Engineer: What surface does this nanobody cover on its target, the head-to-tail stopper from Laroyevirus?

The target sequence is: MIRVDFDVISSMVGPDIPPQRLPHAPRVGDEIELAASGDVFTVKTVTWMLPETIHDEAWVMVRLI

The starting nanobody is: QVQLVESGGGLVQAGASLRLSCAASGSGVDYDLVLFGWYRQAPGKQRELVAAIVSGRTRGNYADSVKGRFTISRDRAKNMVYLQMNSLKPEDTAVYYCNFLDDDYYGAYESWGQGTQVTVSS

Structure prediction before any mutation:
Amino acid sequence: MIRVDFDVISSMVGPDIPPQRLPHAPRVGDEIELAASGDVFTVKTVTWMLPETIHDEAWVMVRLI
Amino acid sequence: QVQLVESGGGLVQAGASLRLSCAASGSGVDYDLVLFGWYRQAPGKQRELVAAIVSGRTRGNYADSVKGRFTISRDRAKNMVYLQMNSLKPEDTAVYYCNFLDDDYYGAYESWGQGTQVTVSS
């Protein structure tokens, strides 16, 4: 499981999406649907965040449009 | 540079329809995965998102206040973005702005149109 954090890109504050643990990172162009609202976003970027030490786990930042 | 020019605003009665147009030009307007949006600002209020569409997709996202009444669409061949506004209400009165956003690994570029006034009388 990989920690994935989300950031919604827009000209205004987007919805807060809590971090998720997923079997793999999403890919650019994937669609992400929010169950509560039914809103659908598109993955714009996927960035692997490498920790300073090997004792910490890498995680992924996904930016949505 | 991306330039956006809105048109189609005007004064209408409640219940009427209007179609707003946004002519987009410049480098990058025809890419996939760029975001076009319509925002509005009424006097004394903050600018708010109305609708947005990702280039290369057909489904838009909408503010709750306009769902079912407004439809955003894109004509890639003409580099046009449209907002079809049906069942207009006085609370839809605002200046409507077209927006372009490309925000990727290397930075963000955003552009705004000049705005077009929509006034809905009761």

Analyst: It covers several strands and neighbouring loops, where hydrophobic residues such as the target's Ile9, Met12 and Val40 mix with charged ones such as Glu31, Asp39 and Lys44. All structures and outcomes here are computed predictions, untested by experiment. Numbering is sequential along each chain, not by an antibody scheme.

Engineer: Call the best design at each stage the parent. In the binder's CDR2, Arg57 hydrogen-bonds to the target's Gly29 backbone and forms a salt bridge with its Glu31. Is p.Arg57Lys a weaker or stronger partner?

Analyst: Weaker, the prediction suggests. The variant has no reliable pose, so its contacts cannot tell us why.

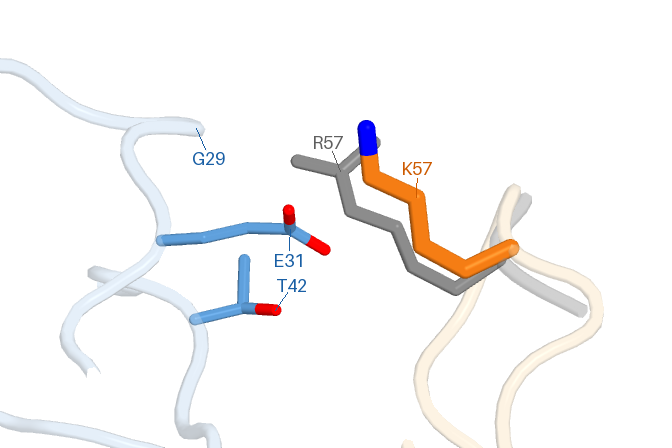
The p.Arg57Lys variant is laid onto the parent's pose, with the old side chain gray, the new one orange, and target Gly29, Glu31 and Thr42 blue. Only one of the repeated predictions is pictured each time, with dashes for its possible hydrogen bonds; the text counts only contacts that most of the models share.

Engineer: Leu33 in CDR1 makes a backbone hydrogen bond to target Lys44, while Tyr105 in CDR3 rests on target Thr45 and bonds to the Val46 backbone. Claim: p.Leu33Gly + p.Tyr105Phe and the parent bind about equally. True or false?

Analyst: False; predicted binding is far worse, and the pose is uncertain. Glycine may loosen CDR1, and phenylalanine lacks tyrosine's hydroxyl, but the effects cannot be separated.

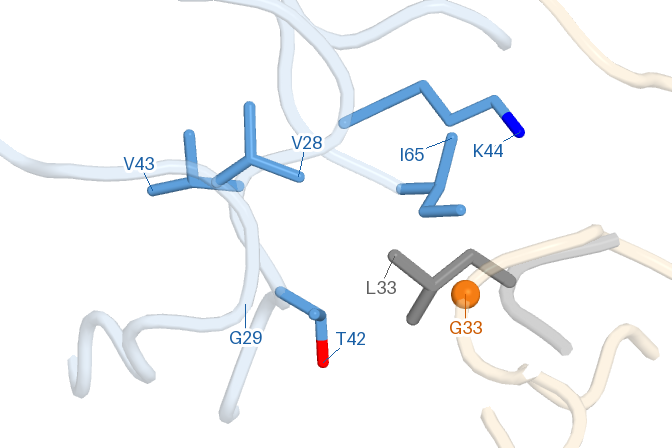
The p.Leu33Gly site is shown with target Thr42, Val43 and Lys44.

Engineer: Where does p.Tyr105Leu alone stand, replacing that same partner of target Thr45 and Val46?

Analyst: Level with the parent, as modelled, and it is not kept. Leucine lies against target Thr45 and Arg63, and binder Asp104 gains a backbone hydrogen bond to that arginine. These may offset the lost bond to target Val46.

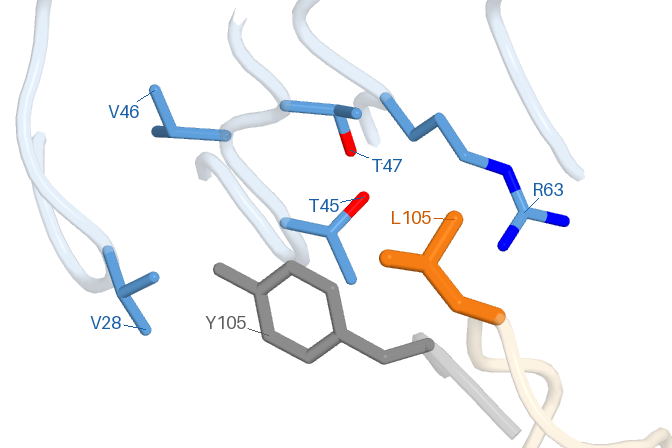
The p.Tyr105Leu site is shown with target Thr45, Val46 and Arg63.

Engineer: Asn61 in CDR2 hydrogen-bonds to the target's Val40 backbone. What would you expect from p.Asn61Arg?

Analyst: Expect stronger binding, probably; this becomes the parent. Arginine lies against target Asp39 and Phe41. A long, positive side chain plausibly suits a spot where an acid and an aromatic ring sit together.

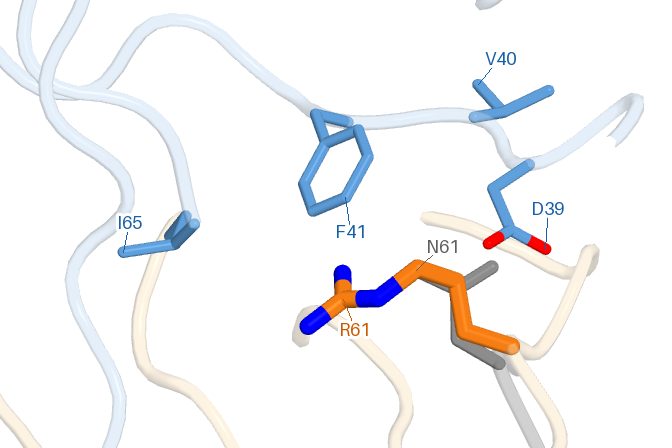
The p.Asn61Arg site is shown with target Asp39, Val40 and Phe41.

Engineer: Tyr31 in CDR1 has no lasting contact with the target. Does p.Tyr31Glu make a weaker or stronger partner?

Analyst: Apparently neither, by prediction, so the parent stays. Glutamate also finds no partner, which may explain the tolerance, although binder Arg57 loses its packing against target Glu31.

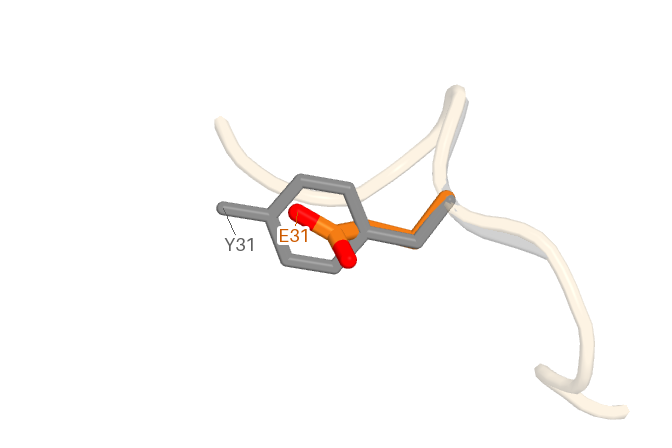
The p.Tyr31Glu site is shown with no target residue close enough to draw.

Engineer: Ala108 in CDR3 also lacks a steady contact. Claim: p.Ala108Ser binds about as well as the parent. True or false?

Analyst: True, the computed binding is about equal, and alanine stays. The added hydroxyl seems to find nothing on the target to hold.

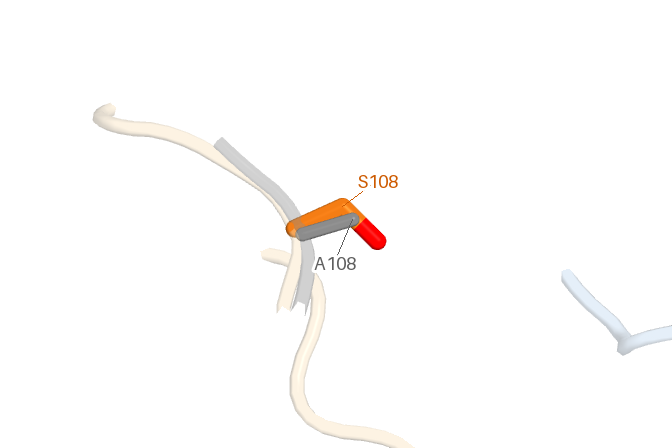
The p.Ala108Ser site appears without any nearby target residue.

Engineer: Binder Arg57 bonds to the target's Gly29 backbone and both touches and pairs with its Glu31. Leu101 in CDR3 sits against target Ile9 and Ser10. Where does p.Arg57Lys + p.Leu101Phe stand?

Analyst: Ahead of the parent in predicted binding, and both substitutions carry forward. Lys57 keeps the hydrogen bond and packing but not the salt bridge. Phe101 touches target Ile9 and Ser10 and reaches Ile65. Meanwhile, binder Tyr39 stops packing against target Ser11, and binder Tyr105 lets go of target Thr45 and Val46. Since lysine alone fares worse in the starting design, the larger hydrophobic ring is the likelier source of the gain.

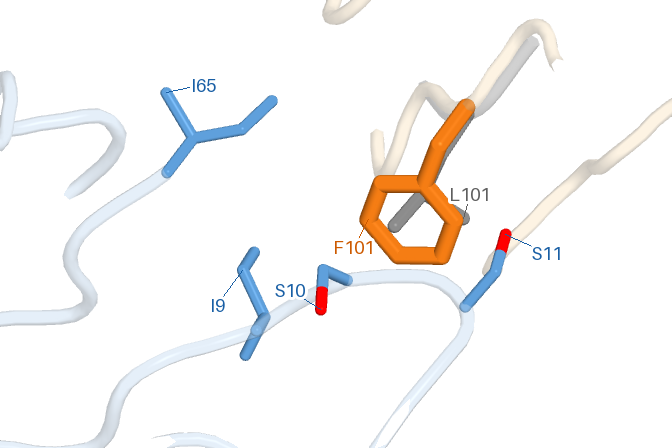
The p.Leu101Phe site is shown with target Ile9, Ser10 and Ile65.

Engineer: Binder Arg61 now lies along target Asp39, Val40 and Phe41 and hydrogen-bonds to the Ile65 backbone. What would you expect from p.Arg61Lys?

Analyst: Expect weaker binding, likely. Lysine keeps only target Phe41, and the binder's framework residues Tyr39 and Trp112 lose their packing against target Met12 and Ser11, respectively. Charge alone seems insufficient; arginine's reach and flat, hydrogen-bonding tip probably matter.

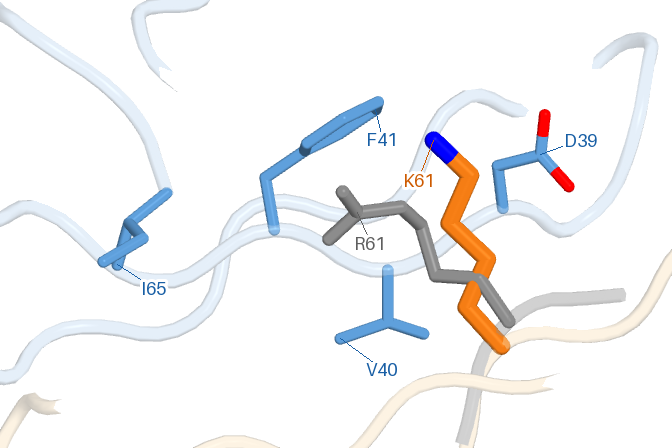
The p.Arg61Lys site is shown with target Asp39, Phe41 and Ile65.

Engineer: Leu35 in CDR1 rests on target Ser10. Is p.Leu35Tyr a weaker or stronger partner?

Analyst: Far weaker, it appears from the prediction. Tyrosine meets target Ile65 instead of Ser10. Its long, rigid ring may not fit the space that leucine fills.

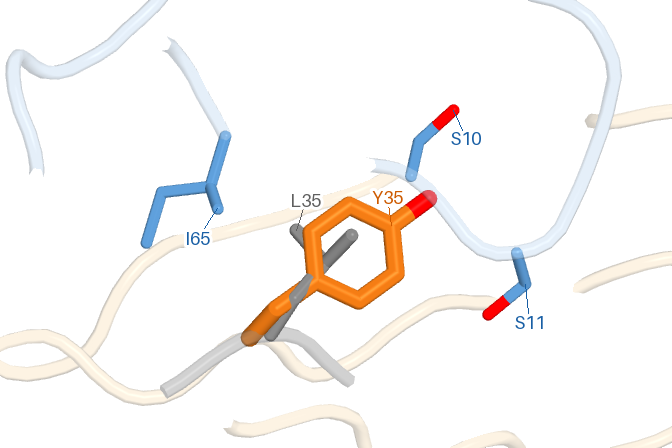
The p.Leu35Tyr site is shown with target Ser10, Ser11 and Ile65.

Engineer: In CDR3, Phe101 contacts target Ile9, Ser10 and Ile65, while Asp103 touches target Ile9 and forms a salt bridge with Arg63. Claim: p.Phe101Trp + p.Asp103Tyr matches the parent. True or false?

Analyst: False; it is predicted to bind worse. Tryptophan adds target Ser11 to the old contacts, while binder Trp112 loses it. Tyrosine touches target Ile9 and Thr45, without the salt bridge. Crowding or the lost charge could be responsible, so touching more residues is no guarantee of a gain.

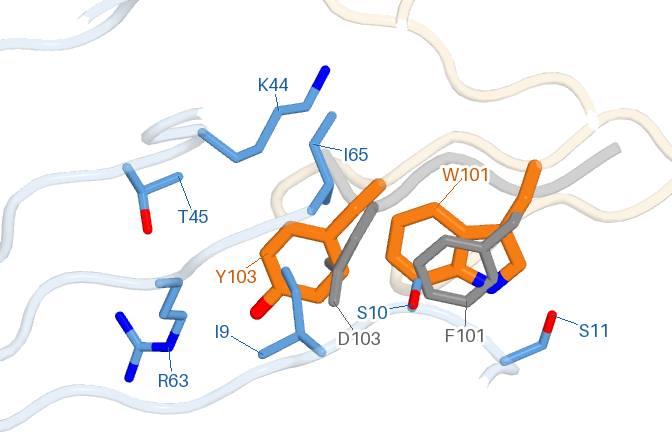
The p.Phe101Trp + p.Asp103Tyr sites are shown with target Ile9, Ser11, Thr45 and Arg63.

Engineer: Binder Lys57 bonds to the target's Gly29 backbone and leans on its Glu31. Where does p.Lys57Ile stand?

Analyst: Far behind the parent, as computed. Isoleucine touches target Thr42 instead, and binder Arg59 loses a salt bridge with target Glu33. A backbone oxygen beside an acid probably calls for a long, positive hydrogen-bond donor, which a branched hydrocarbon cannot replace.

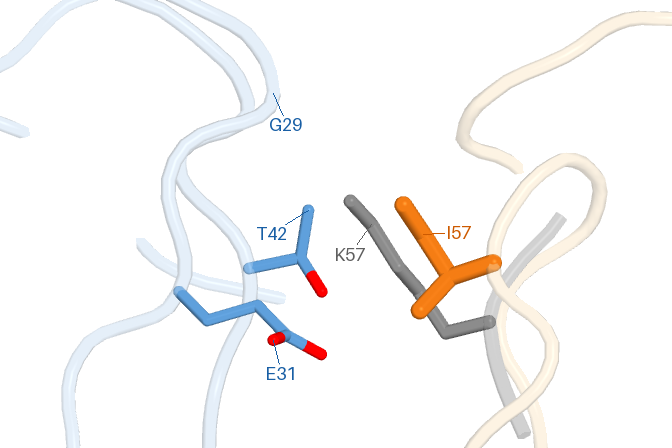
The p.Lys57Ile site is shown with target Gly29, Glu31 and Thr42.

Engineer: What would you expect from p.Lys57Leu + p.Asp103Arg, replacing both the lysine at target Gly29 and Glu31 and the aspartate at target Ile9 and Arg63?

Analyst: Expect much weaker binding. No dependable pose emerges, so the reasons are conjecture: leucine removes a donor, and the new arginine may repel target Arg63.

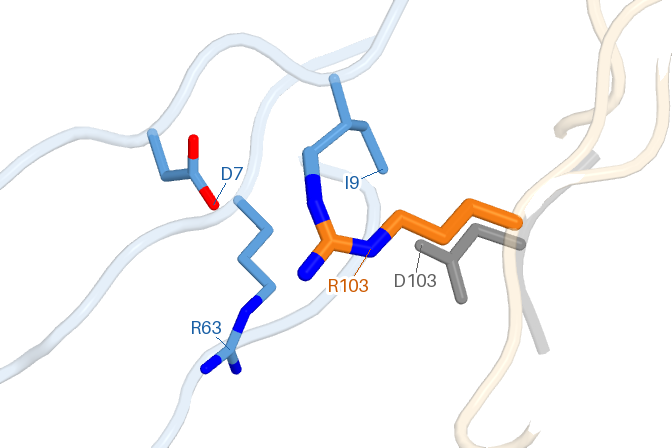
The p.Asp103Arg site is shown with target Asp7, Ile9 and Arg63.

Engineer: Arg59 in CDR2 forms salt bridges with target Glu31 and Glu33 and rests on Val40. Binder Asp103 still meets target Ile9 and Arg63. Is p.Arg59Leu + p.Asp103Asn weaker or stronger?

Analyst: Much weaker, in the model. Leucine makes no persistent contact, and asparagine retains only target Ile9. Losing charge pairs at both sites is a plausible cause, though the share of each is unknown.

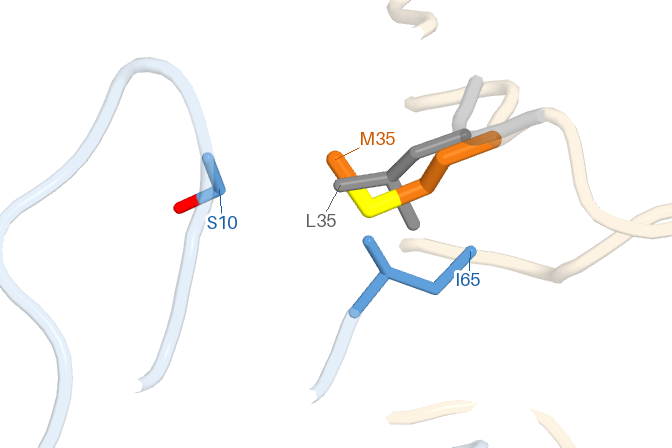
The p.Leu35Met site is shown with target Ser10 and Ile65.

Engineer: That pair belongs after p.Leu35Met, which comes first and has the same parent. Binder Leu35 rests on target Ser10. Claim: methionine serves about equally. True or false?

Analyst: False; modelled binding is worse. Methionine only grazes target Ser10 and Ile65, and binder Trp112 loses target Ser11. Leucine's compact, branched shape seems to fit better than a flexible chain. Neither this variant nor p.Arg59Leu + p.Asp103Asn is kept.

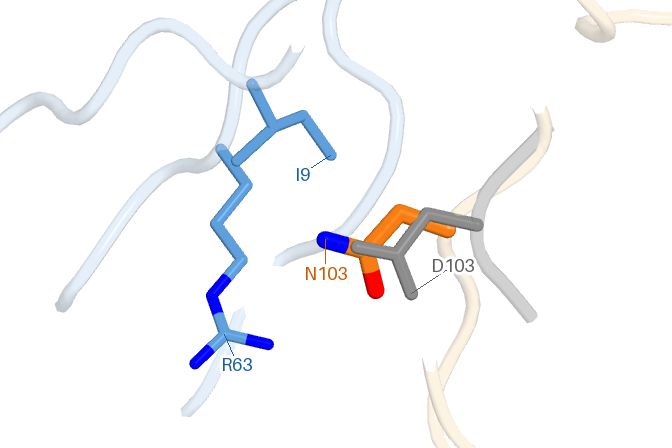
The p.Asp103Asn site is shown with target Ile9 and Arg63.

Engineer: Gly56 in CDR2 has no stable contact with the target. Where does p.Gly56Ser stand?

Analyst: Ahead in predicted binding, and it becomes the parent. Serine makes no stable contact either, and binder Trp112 loses its packing against target Ser11, so the contacts do not explain the gain. Serine might restrict the loop's flexibility.

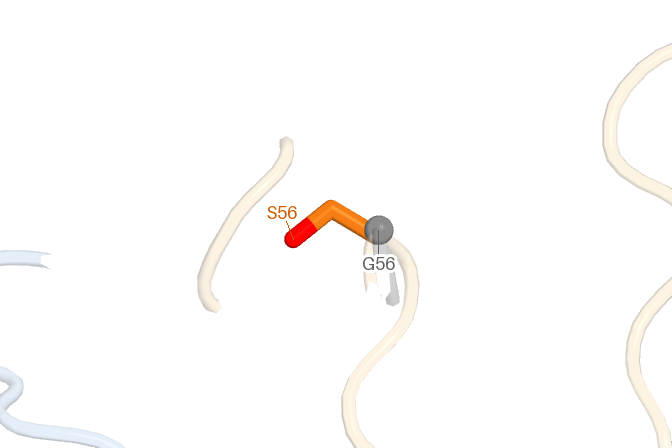
The p.Gly56Ser site is shown with no target residue in drawing range.

Engineer: In this parent, binder Phe101 lies on target Ile9 and Ser10. What would you expect from the reversal, p.Phe101Leu?

Analyst: Expect weaker binding, likely. Leucine only brushes those residues. Binder Lys57 trades its bond to target Gly29 for a salt bridge with Glu31, and binder Tyr105 regains target Thr45. This isolates position 101 and supports the idea that phenylalanine fills the site better.

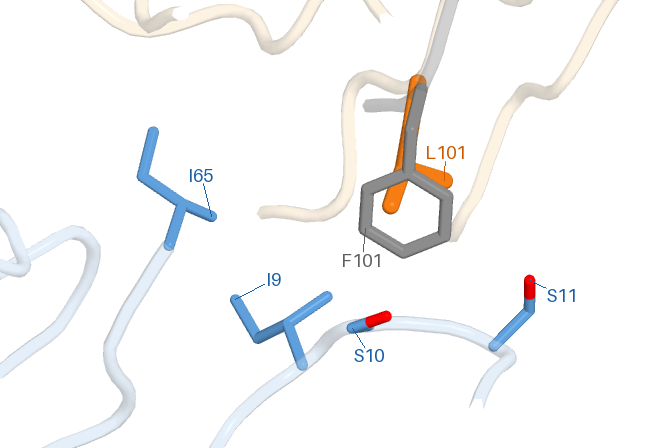
The p.Phe101Leu site is shown with target Ile9, Ser10 and Ile65.

Engineer: Val34 in CDR1 just grazes target Ile65. Is p.Val34Trp a weaker or stronger partner?

Analyst: Far weaker, by prediction. Tryptophan makes only glancing contact with target Lys44 and Ile65, while binder Lys57 picks up target Thr42. The contacts explain little; the bulk may disturb the binder's own loops.

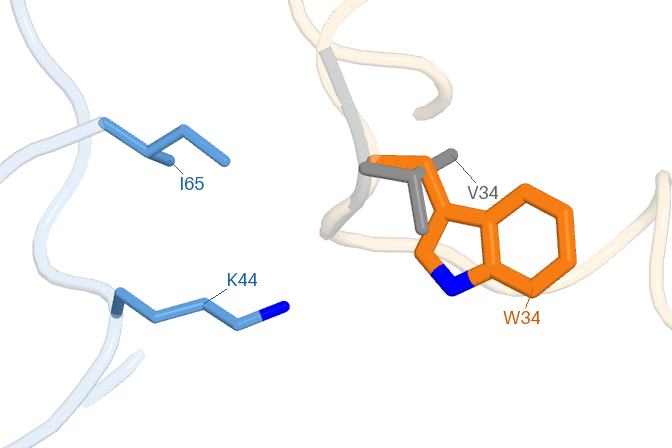
The p.Val34Trp site is shown with target Lys44 and Ile65.

Engineer: Binder Phe101 covers target Ile9 and Ser10, and binder Asp103 now touches only that isoleucine. Claim: p.Phe101Trp + p.Asp103Leu and the parent bind about equally. True or false?

Analyst: False; computed binding is far worse, with no trustworthy pose. Tryptophan may be too large, or the acid may be missed, but both variants with Trp101 also replace Asp103, so the causes remain entangled.

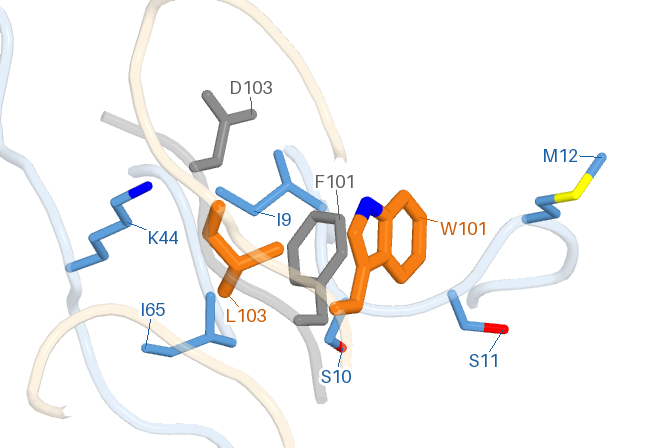
The p.Phe101Trp + p.Asp103Leu sites are shown with target Ile9, Ser10 and Ile65.

Engineer: Binder Arg61 lies against target Asp39 and Phe41 and bonds to the Ile65 backbone. Where does p.Arg61Leu stand?

Analyst: Behind the parent, as predicted. Leucine contacts target Met12, Asp39 and Phe41, but offers neither the hydrogen bond nor a positive charge. Packing alone seems unable to replace arginine.

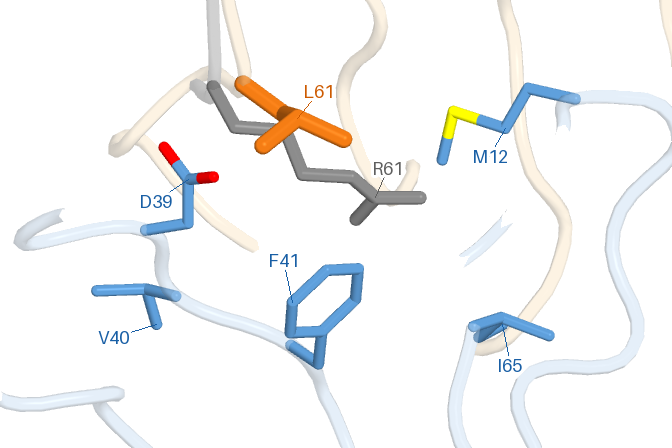
The p.Arg61Leu site is shown with target Met12, Asp39, Phe41 and Ile65.

Engineer: Which design is best overall?

Analyst: The one carrying p.Gly56Ser + p.Arg57Lys + p.Asn61Arg + p.Leu101Phe. It is predicted to bind far better than the start, with moderate confidence in the modelled interface.

Its sequence is: QVQLVESGGGLVQAGASLRLSCAASGSGVDYDLVLFGWYRQAPGKQRELVAAIVSSKTRGRYADSVKGRFTISRDRAKNMVYLQMNSLKPEDTAVYYCNFFDDDYYGAYESWGQGTQVTVSS

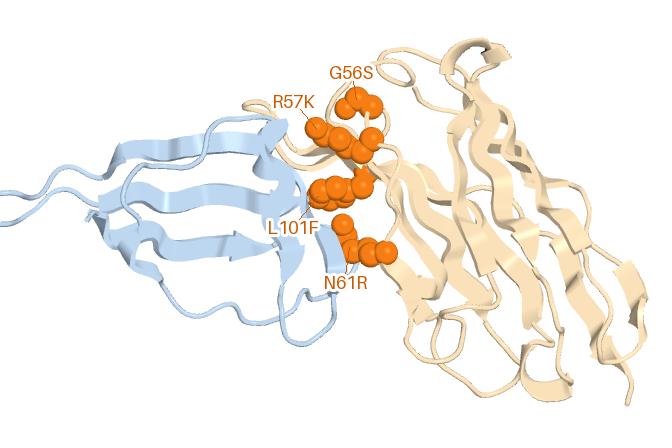
The final complex shows the target in pale blue and the binder in pale orange, with side chains that differ from the start as orange spheres.

Engineer: What does this target want from a binder?

Analyst: The predictions favor long, positive side chains from CDR2 along the acidic strands: Lys57 at target Gly29 and Glu31, Arg59 at target Glu31 and Glu33, and Arg61 at target Asp39, Phe41 and the Ile65 backbone. At position 61, arginine outperforms asparagine, lysine and leucine. At the target's Ile9 and Ser10, they favor well-fitted hydrophobic groups, the binder's Phe101 and Leu35. They also prefer serine to glycine at binder position 56, for unclear reasons.

Other modelled contacts are never varied alone. Binder Leu33 and Asp102 hold target Lys44, binder Asn99 and Glu110 bond to target Ser11, framework Tyr39 and Leu49 cover target Met12, and framework Lys67 pairs with target Asp39.

The single substitutions at binder positions 31, 105 and 108 make little predicted difference. The predictions disfavor large aromatics at 34 or 35, methionine at 35, and aliphatic replacements at 57 or 61. They also lean toward keeping the binder's Arg59 and Asp103 and avoiding Gly33 and Trp101, though that evidence comes only from paired substitutions.